# Tuning a minibinder against aspartate-semialdehyde dehydrogenase

Target, aspartate-semialdehyde dehydrogenase from Sphingopyxis: MLKVAAAAILLLLGACSSPSSAPGTEPAQKTSQPAPVVPDATPSKPSPPKPAPAVLLSPGGLVAAGQLLRFGIPRAEIEDAIGAAQGAATERGSSSECGAGTVDYTRYKDGLQLTFQDGKFAGWTINAAASPLRTAKGIGIGSTRQELDAAFADLTVEDSSLGLLFSSGDLTGLLDIDGIEGLVTDIWAGTVCLID

Starting minibinder, 89 residues: MDREERKRALRRLMEENGFDREPAEEYVRIARSYGDDDEEERLLQRELRERAASGDPEELARYRLMLAFIRGNFLSWRGFFRLLEEVLR

Co-folded model of the target and the binder:
Amino acid sequence: MLKVAAAAILLLLGACSSPSSAPGTEPAQKTSQPAPVVPDATPSKPSPPKPAPAVLLSPGGLVAAGQLLRFGIPRAEIEDAIGAAQGAATERGSSSECGAGTVDYTRYKDGLQLTFQDGKFAGWTINAAASPLRTAKGIGIGSTRQELDAAFADLTVEDSSLGLLFSSGDLTGLLDIDGIEGLVTDIWAGTVCLID
Amino acid sequence: MDREERKRALRRLMEENGFDREPAEEYVRIARSYGDDDEEERLLQRELRERAASGDPEELARYRLMLAFIRGNFLSWRGFFRLLEEVLR
């Protein structure tokens, strides 16, 4: 195990990824296409602040437009609200392999997926590599185990067939490794279908 | 995304991140040492996490790349290793 891990030498090989292949052989100027015509205004201002996400994650549903949209409400109601907040759905489908029967799902930008049972909002999940969506305590994809511990006094973490599973009340997710440097890779609440 | 698109995406990911053939073949060998049921899947995942947490930054980086690919493509680890075997052939 340690001898294979001694591939630290490989970090040196990774440094070879800056081969001496002609630095500057990447001429940006085949056509000298100036970037799109920029008005003469030089941007000396700070970049505009990034918009806050329009949806807040909740163990009992989702918050949009200041309203908690609880599990159990009709599909049309939650889809209307999330569509207004997140934009048009990117995909809809069904899965029958989720244990408790068939679920329908709708996906949106930022990795947000809603699940439905019997025409009612049943769960949500985020499992994109990057998502700005967060709980009220600031927890989302990329949060550290340290941040989870600070946010949730009742946090539990256990090994499972899904991976390293954390939970706090009705909020559930996955960490990539044990220890304080572990990162949240998945987060969900309610009834969801994580595999297949 | 269909299976052929996933294979091309995985091959591209490996090339772009310096995820070489030899470590990939080792991960496939590790995966083959485990059976297909849920308990074996859990044990496989634990071994991969332990290797990633061993202090070798390349091992951690490769593990995180694999996991990100799995999550972004809605795969299981078993499904991922089947795909990786095809890419390595």

The target site spans strands and loops. It offers acidic side chains (D159, D176, D178, D186, D196), hydrophobic ones (L164, I177, L194, I195) and a loop running from S160 to G163.

Every structure here, and every gain, loss or tie, is computed rather than measured. Mutations always refer to the binder, and each mutant is compared with the parent sequence, the best design so far. The starting design cannot be placed reliably on the target, so its contacts are unknown.

## Y63F

What happens when Y63, in helix 4, loses its hydroxyl but keeps its ring?

Prediction: Computed affinity is about the same. The binder's placement stays uncertain, and Y63 is retained.

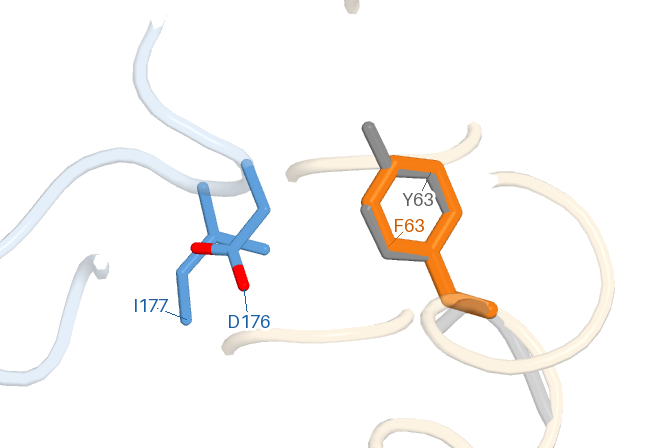
Y63F near target D176 and I177, with the old side chain gray, the new one orange and target residues blue. Here and below, any dashes link polar atoms that lie close in one sampled model; the text goes by what most predictions agree on, which may be fewer bonds.

## D38E/E58S

This mutant lengthens an acid in helix 3 and replaces another in helix 4 with a small polar group. How does it compare?

Prediction: Predicted binding hardly changes, and there is still no dependable interface to interpret. Neither mutation is kept.

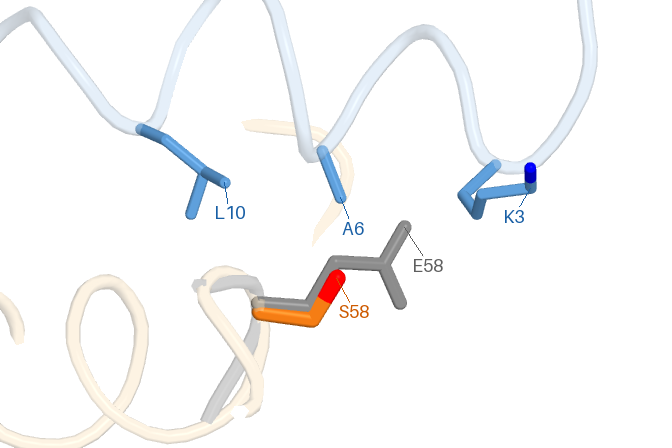
E58S with target K3, A6 and L10.

## R49A/E58R

Helix 3 loses a positive charge, while a helix 4 charge flips from negative to positive. What follows?

Prediction: Predicted affinity falls, and the pair is dropped. No reliable contacts are available to explain why.

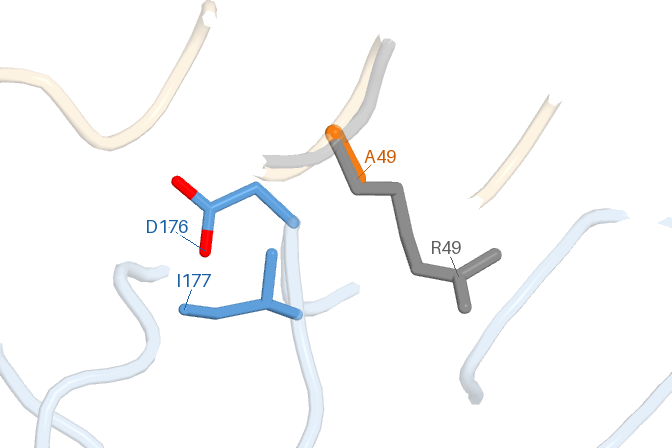
R49A with target D176 and I177.

## R49D/E58Y

What if the same two positions take an acid and an aromatic ring?

Prediction: This is a poorer predicted binder than the parent sequence, which stands. Both mutants lacking R49 lose ground, but each also alters E58, so the cause remains open.

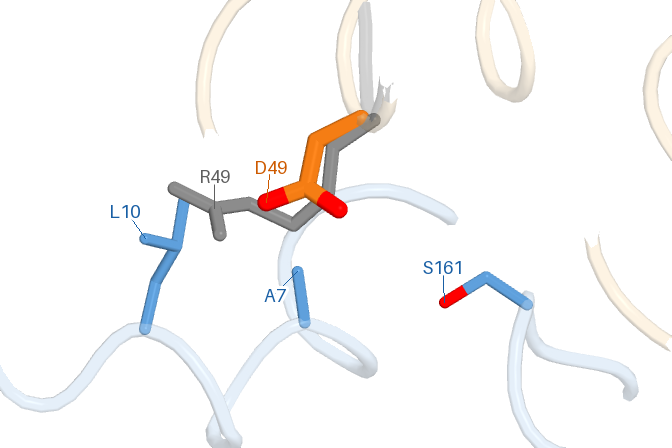
R49D with target A7, L10 and S161.

## Q45L

How does the binder respond to a hydrophobic leucine in place of polar Q45 in helix 3?

Prediction: Modelled affinity stays roughly level. L45 rests against target L162, but this nonpolar contact brings no clear advantage, and Q45 stays.

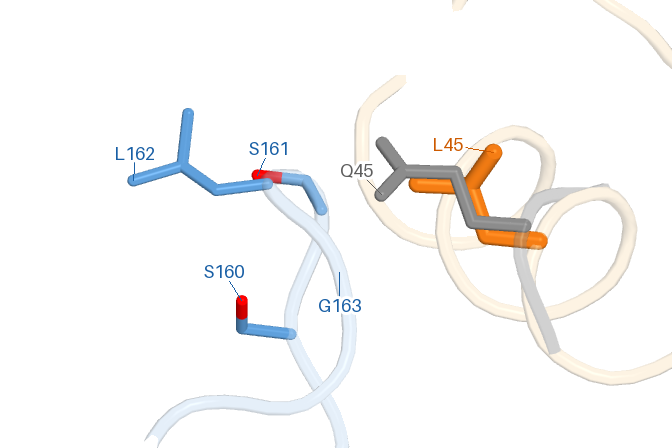
Q45L beside target S160 to G163.

## E58P/F74G

Proline enters helix 4, and a loop phenylalanine loses its side chain. What is the effect?

Prediction: The pair is predicted to weaken binding and is discarded. With the placement unresolved, a disturbed helix and a lost aromatic surface are only possible causes.

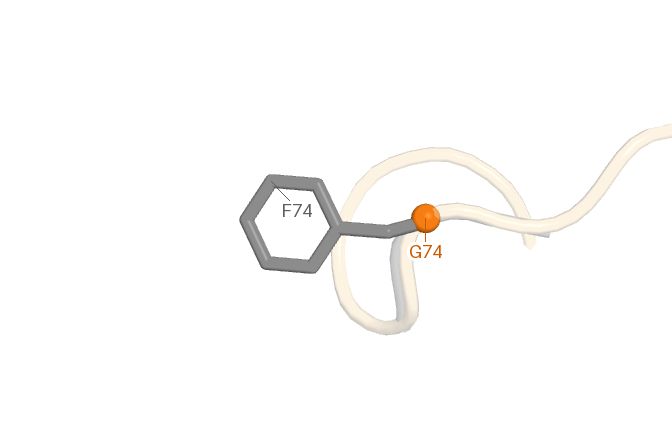
F74G, with no target residue near enough to draw.

## L60M/G72Q

In helix 4, a branched leucine becomes flexible methionine, and glycine becomes glutamine. How does this mutant fare?

Prediction: Predicted affinity rises, and this becomes the parent sequence. The binder now has a defined position, with M60 against target I177 and Q72 grazing target N127 and A129. Methionine may fit the isoleucine well, and replacing glycine may steady the helix, but their contributions cannot be separated.

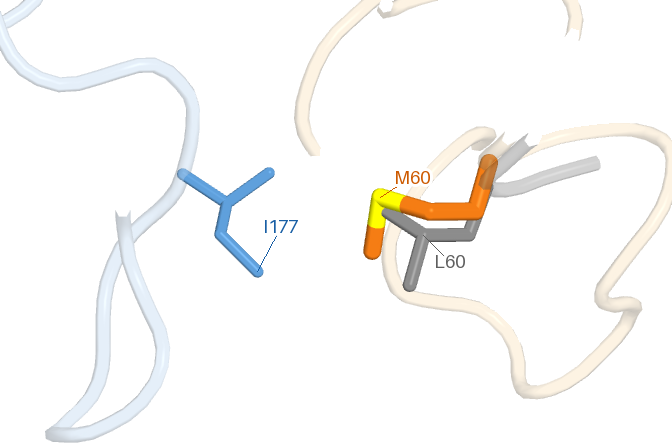
L60M beside target I177.

## A68R

A68, in helix 4, lightly brushes target A129. What does a long, charged arginine do here?

Prediction: It is predicted to weaken binding, so A68 stays. The binder's placement becomes uncertain, perhaps because a space that suits a methyl group is too tight for arginine.

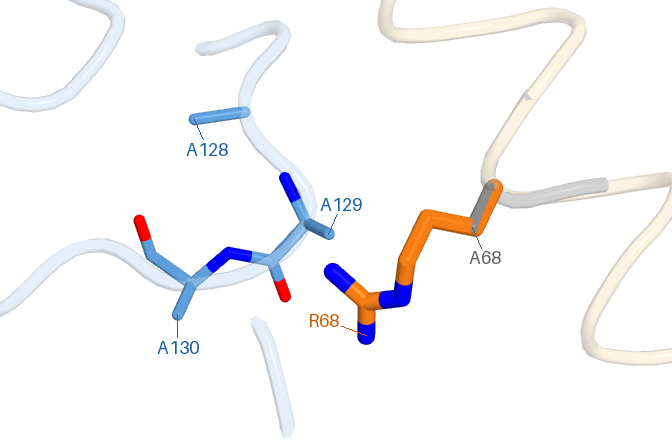
A68R near target A128, A129 and A130.

## Q45M/R64W

Q45 hydrogen-bonds to the backbone of target S161 and G163. R64, in helix 4, forms a salt bridge with target D176 and touches L183. What if both become hydrophobic?

Prediction: Computed affinity changes little, and the parent sequence stands. M45 meets target L162 and G163, while W64 lies against target D176, L183 and T185.

The binder shifts, losing contacts through Y63, L67 and F74 but gaining salt bridges from R6 to target E97 and from R49 to target D178. The gains and losses may cancel.

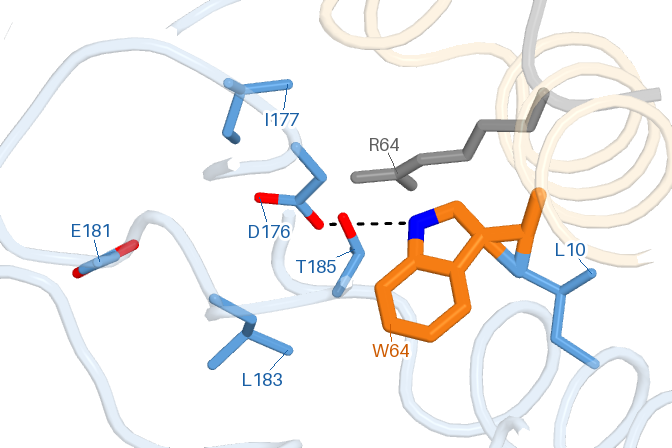
R64W with target D176, L183 and T185 among its neighbours.

## Y63F/L67K

Both helix 4 residues lean on target D176, and Y63 also hydrogen-bonds to its backbone. What comes of removing the hydroxyl and adding a lysine?

Prediction: Predicted affinity falls, and neither mutation is adopted. No reliable placement remains. Lysine near an acid looks attractive, but it may replace leucine's packing poorly. The missing hydroxyl could also matter, since Y63F was neutral only in a design without a defined interface.

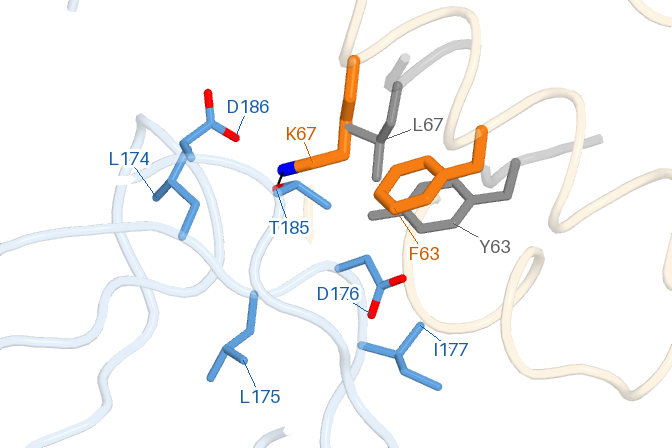
Y63F/L67K near target D176, I177, T185 and D186.

## R49L/S76V

R49 forms a salt bridge with target D159 and lies against L164 and D176. The binder's loop residue S76 touches target I195. How do two nonpolar replacements perform?

Prediction: The mutant is a far poorer predicted binder and is set aside. Its position on the target is unresolved. Leucine cannot pair with an acid, a plausible cause, though valine may also crowd the loop.

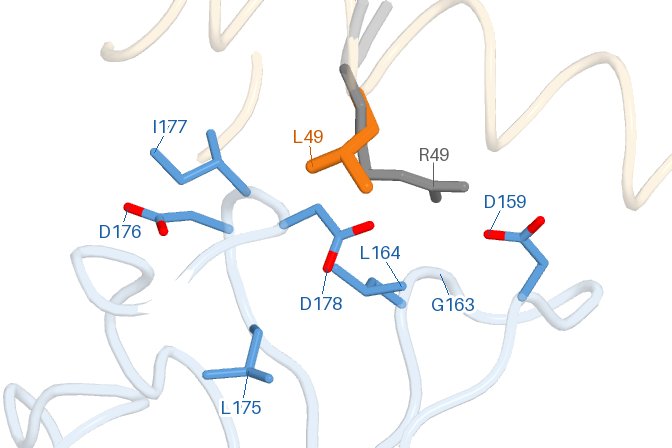
R49L near target D159, L164, D176 and D178.

## R71F/F74G

R71, in helix 4, forms a salt bridge with target D186. F74 contacts target R107, Q113, N127 and D196, sharing a backbone hydrogen bond with D196. What if position 71 gains a ring and 74 loses one?

Prediction: Predicted affinity falls steeply, so both original residues remain. The interface is no longer well defined. Losing a charge pair, losing broad aromatic packing and loosening the loop could each contribute.

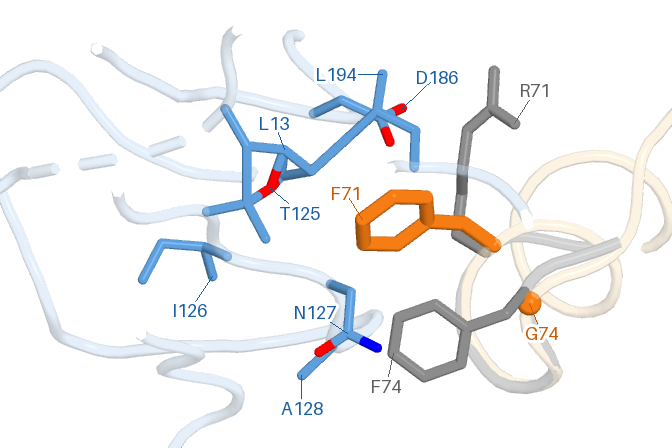
R71F/F74G near target N127, D186 and L194.

## R49Y/S76M

Here tyrosine replaces the arginine paired with target D159, and methionine replaces the serine beside target I195. What do these bulky side chains do?

Prediction: They are predicted to weaken binding greatly and are not kept. The binder again lacks a settled position. Every R49 replacement has accompanied a loss, suggesting that its charge matters, although none was made alone.

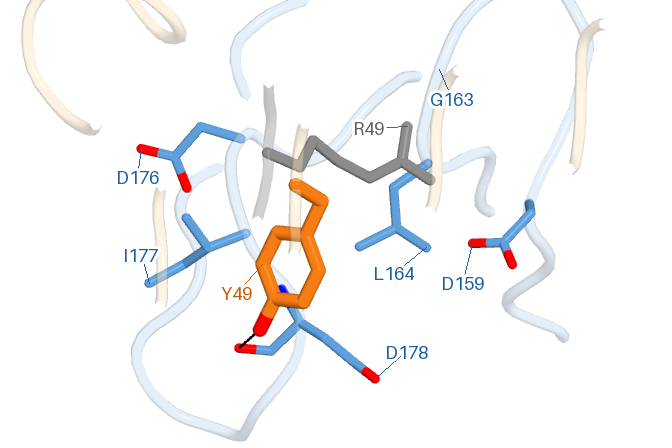
R49Y near target D159, L164, D176 and D178.

## R42T/Q45T

In helix 3, R42 forms a salt bridge with target D159 and touches S160, while Q45 bonds to the target backbone at S161 and G163. What happens when both shorten to threonine?

Prediction: This is a better predicted binder, and it becomes the parent sequence. T42 still touches target D159 and S160 and hydrogen-bonds to the S161 backbone. T45 bonds to the backbone of target S160 and rests on G163. Short hydroxyl-bearing side chains may let the helix sit closer to this loop, though neither mutation can be credited separately.

The binder also shifts. Its E41, F74 and W77 gain contacts, while Y63, R64 and L67 lose some.

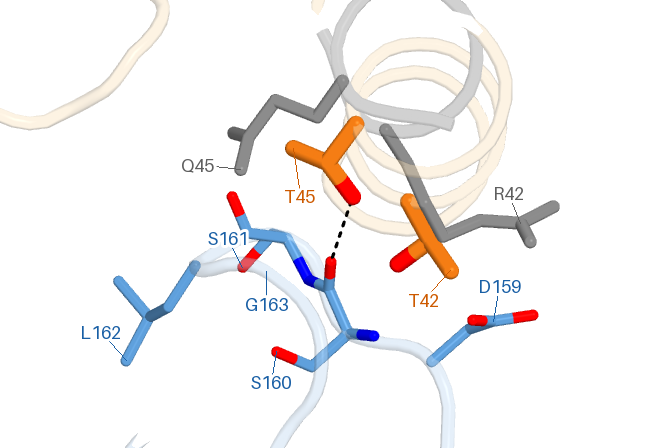
R42T/Q45T beside target D159 to G163.

## L67T

L67 now lies against target T185. What does the smaller, more polar threonine change?

Prediction: Predicted affinity holds about steady, and L67 is retained. T67 only skims target D186, suggesting that leucine's bulk is not essential in this arrangement.

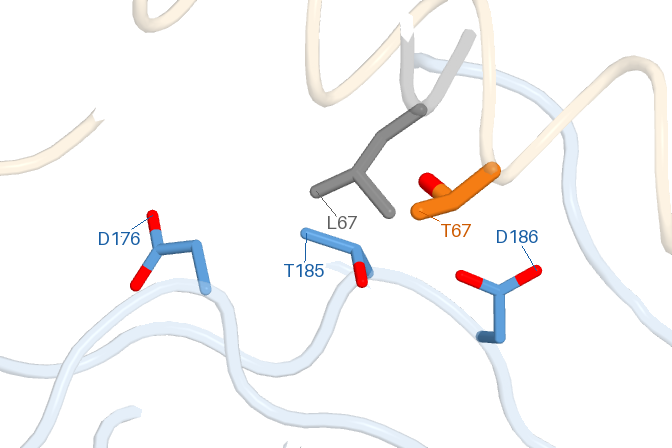
L67T near target D176, T185 and D186.

## W77Y

W77, in helix 5, presses against target L162 and hydrogen-bonds to its backbone. How does a smaller aromatic residue compare?

Prediction: W77Y is predicted to strengthen binding greatly and is carried forward. Y77 makes only glancing contact with target S161, L162 and G163, so its own contacts do not explain the gain.

The smaller ring may instead let the binder settle differently. As it shifts, Y63 regains its hydrogen bond to the backbone of target D176, L67 returns to that residue, and F74 trades target C193 for N127.

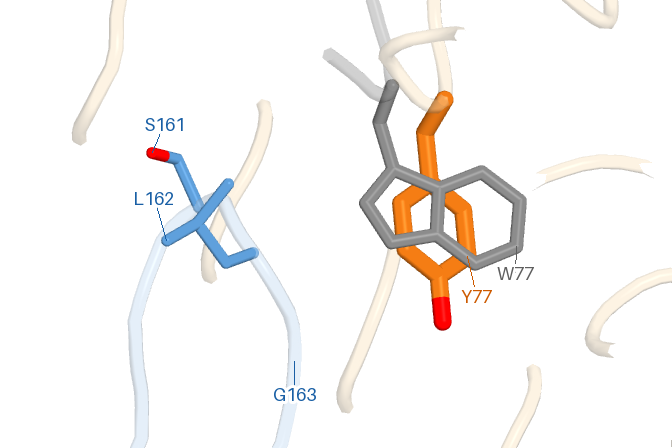
W77Y beside target S161, L162 and G163.

## The resulting design

The best design carries R42T/Q45T/L60M/G72Q/W77Y. It is a far better predicted binder than the start, with a confidently modelled interface.

Its sequence: MDREERKRALRRLMEENGFDREPAEEYVRIARSYGDDDEEETLLTRELRERAASGDPEEMARYRLMLAFIRQNFLSYRGFFRLLEEVLR

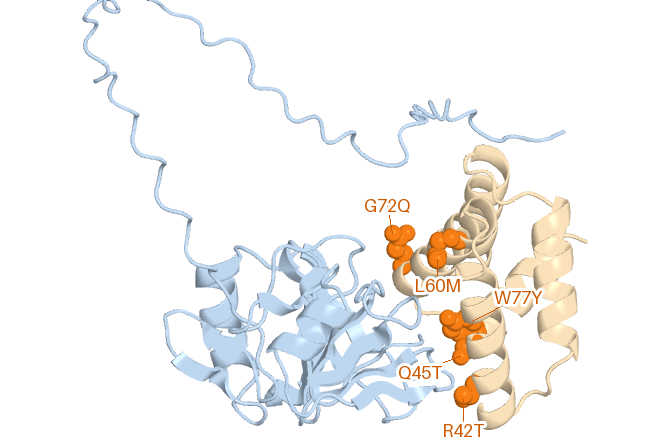
The whole complex, with the target pale blue, the binder pale orange and side chains that differ from the start as orange spheres.

## What this target wants

The predictions favor arginines facing the target's acids. Binder R46 and R49 pair with target D159, R49 also with D178, R64 with D176, and R71 with D186. The case is strongest for R49, though it rests on double mutants. Not every salt bridge is needed: mutants lacking R42 or R64 improve or hold level.

Around these charges, the models favor hydrophobic or aromatic packing: M60 on target I177, Y63 and L67 on target D176, and F74 among target R107, N127 and L194 to D196. At the target's S160 to G163 loop, they favor the threonine pair at binder positions 42 and 45, which bonds to the backbone, and tyrosine over tryptophan at 77, the only gain traced to a single mutation.

The predictions disfavor arginine at binder position 68 and the Y63F/L67K pair. Most of all, they disfavor combinations that replace R49 while enlarging S76, or that remove both R71 and F74.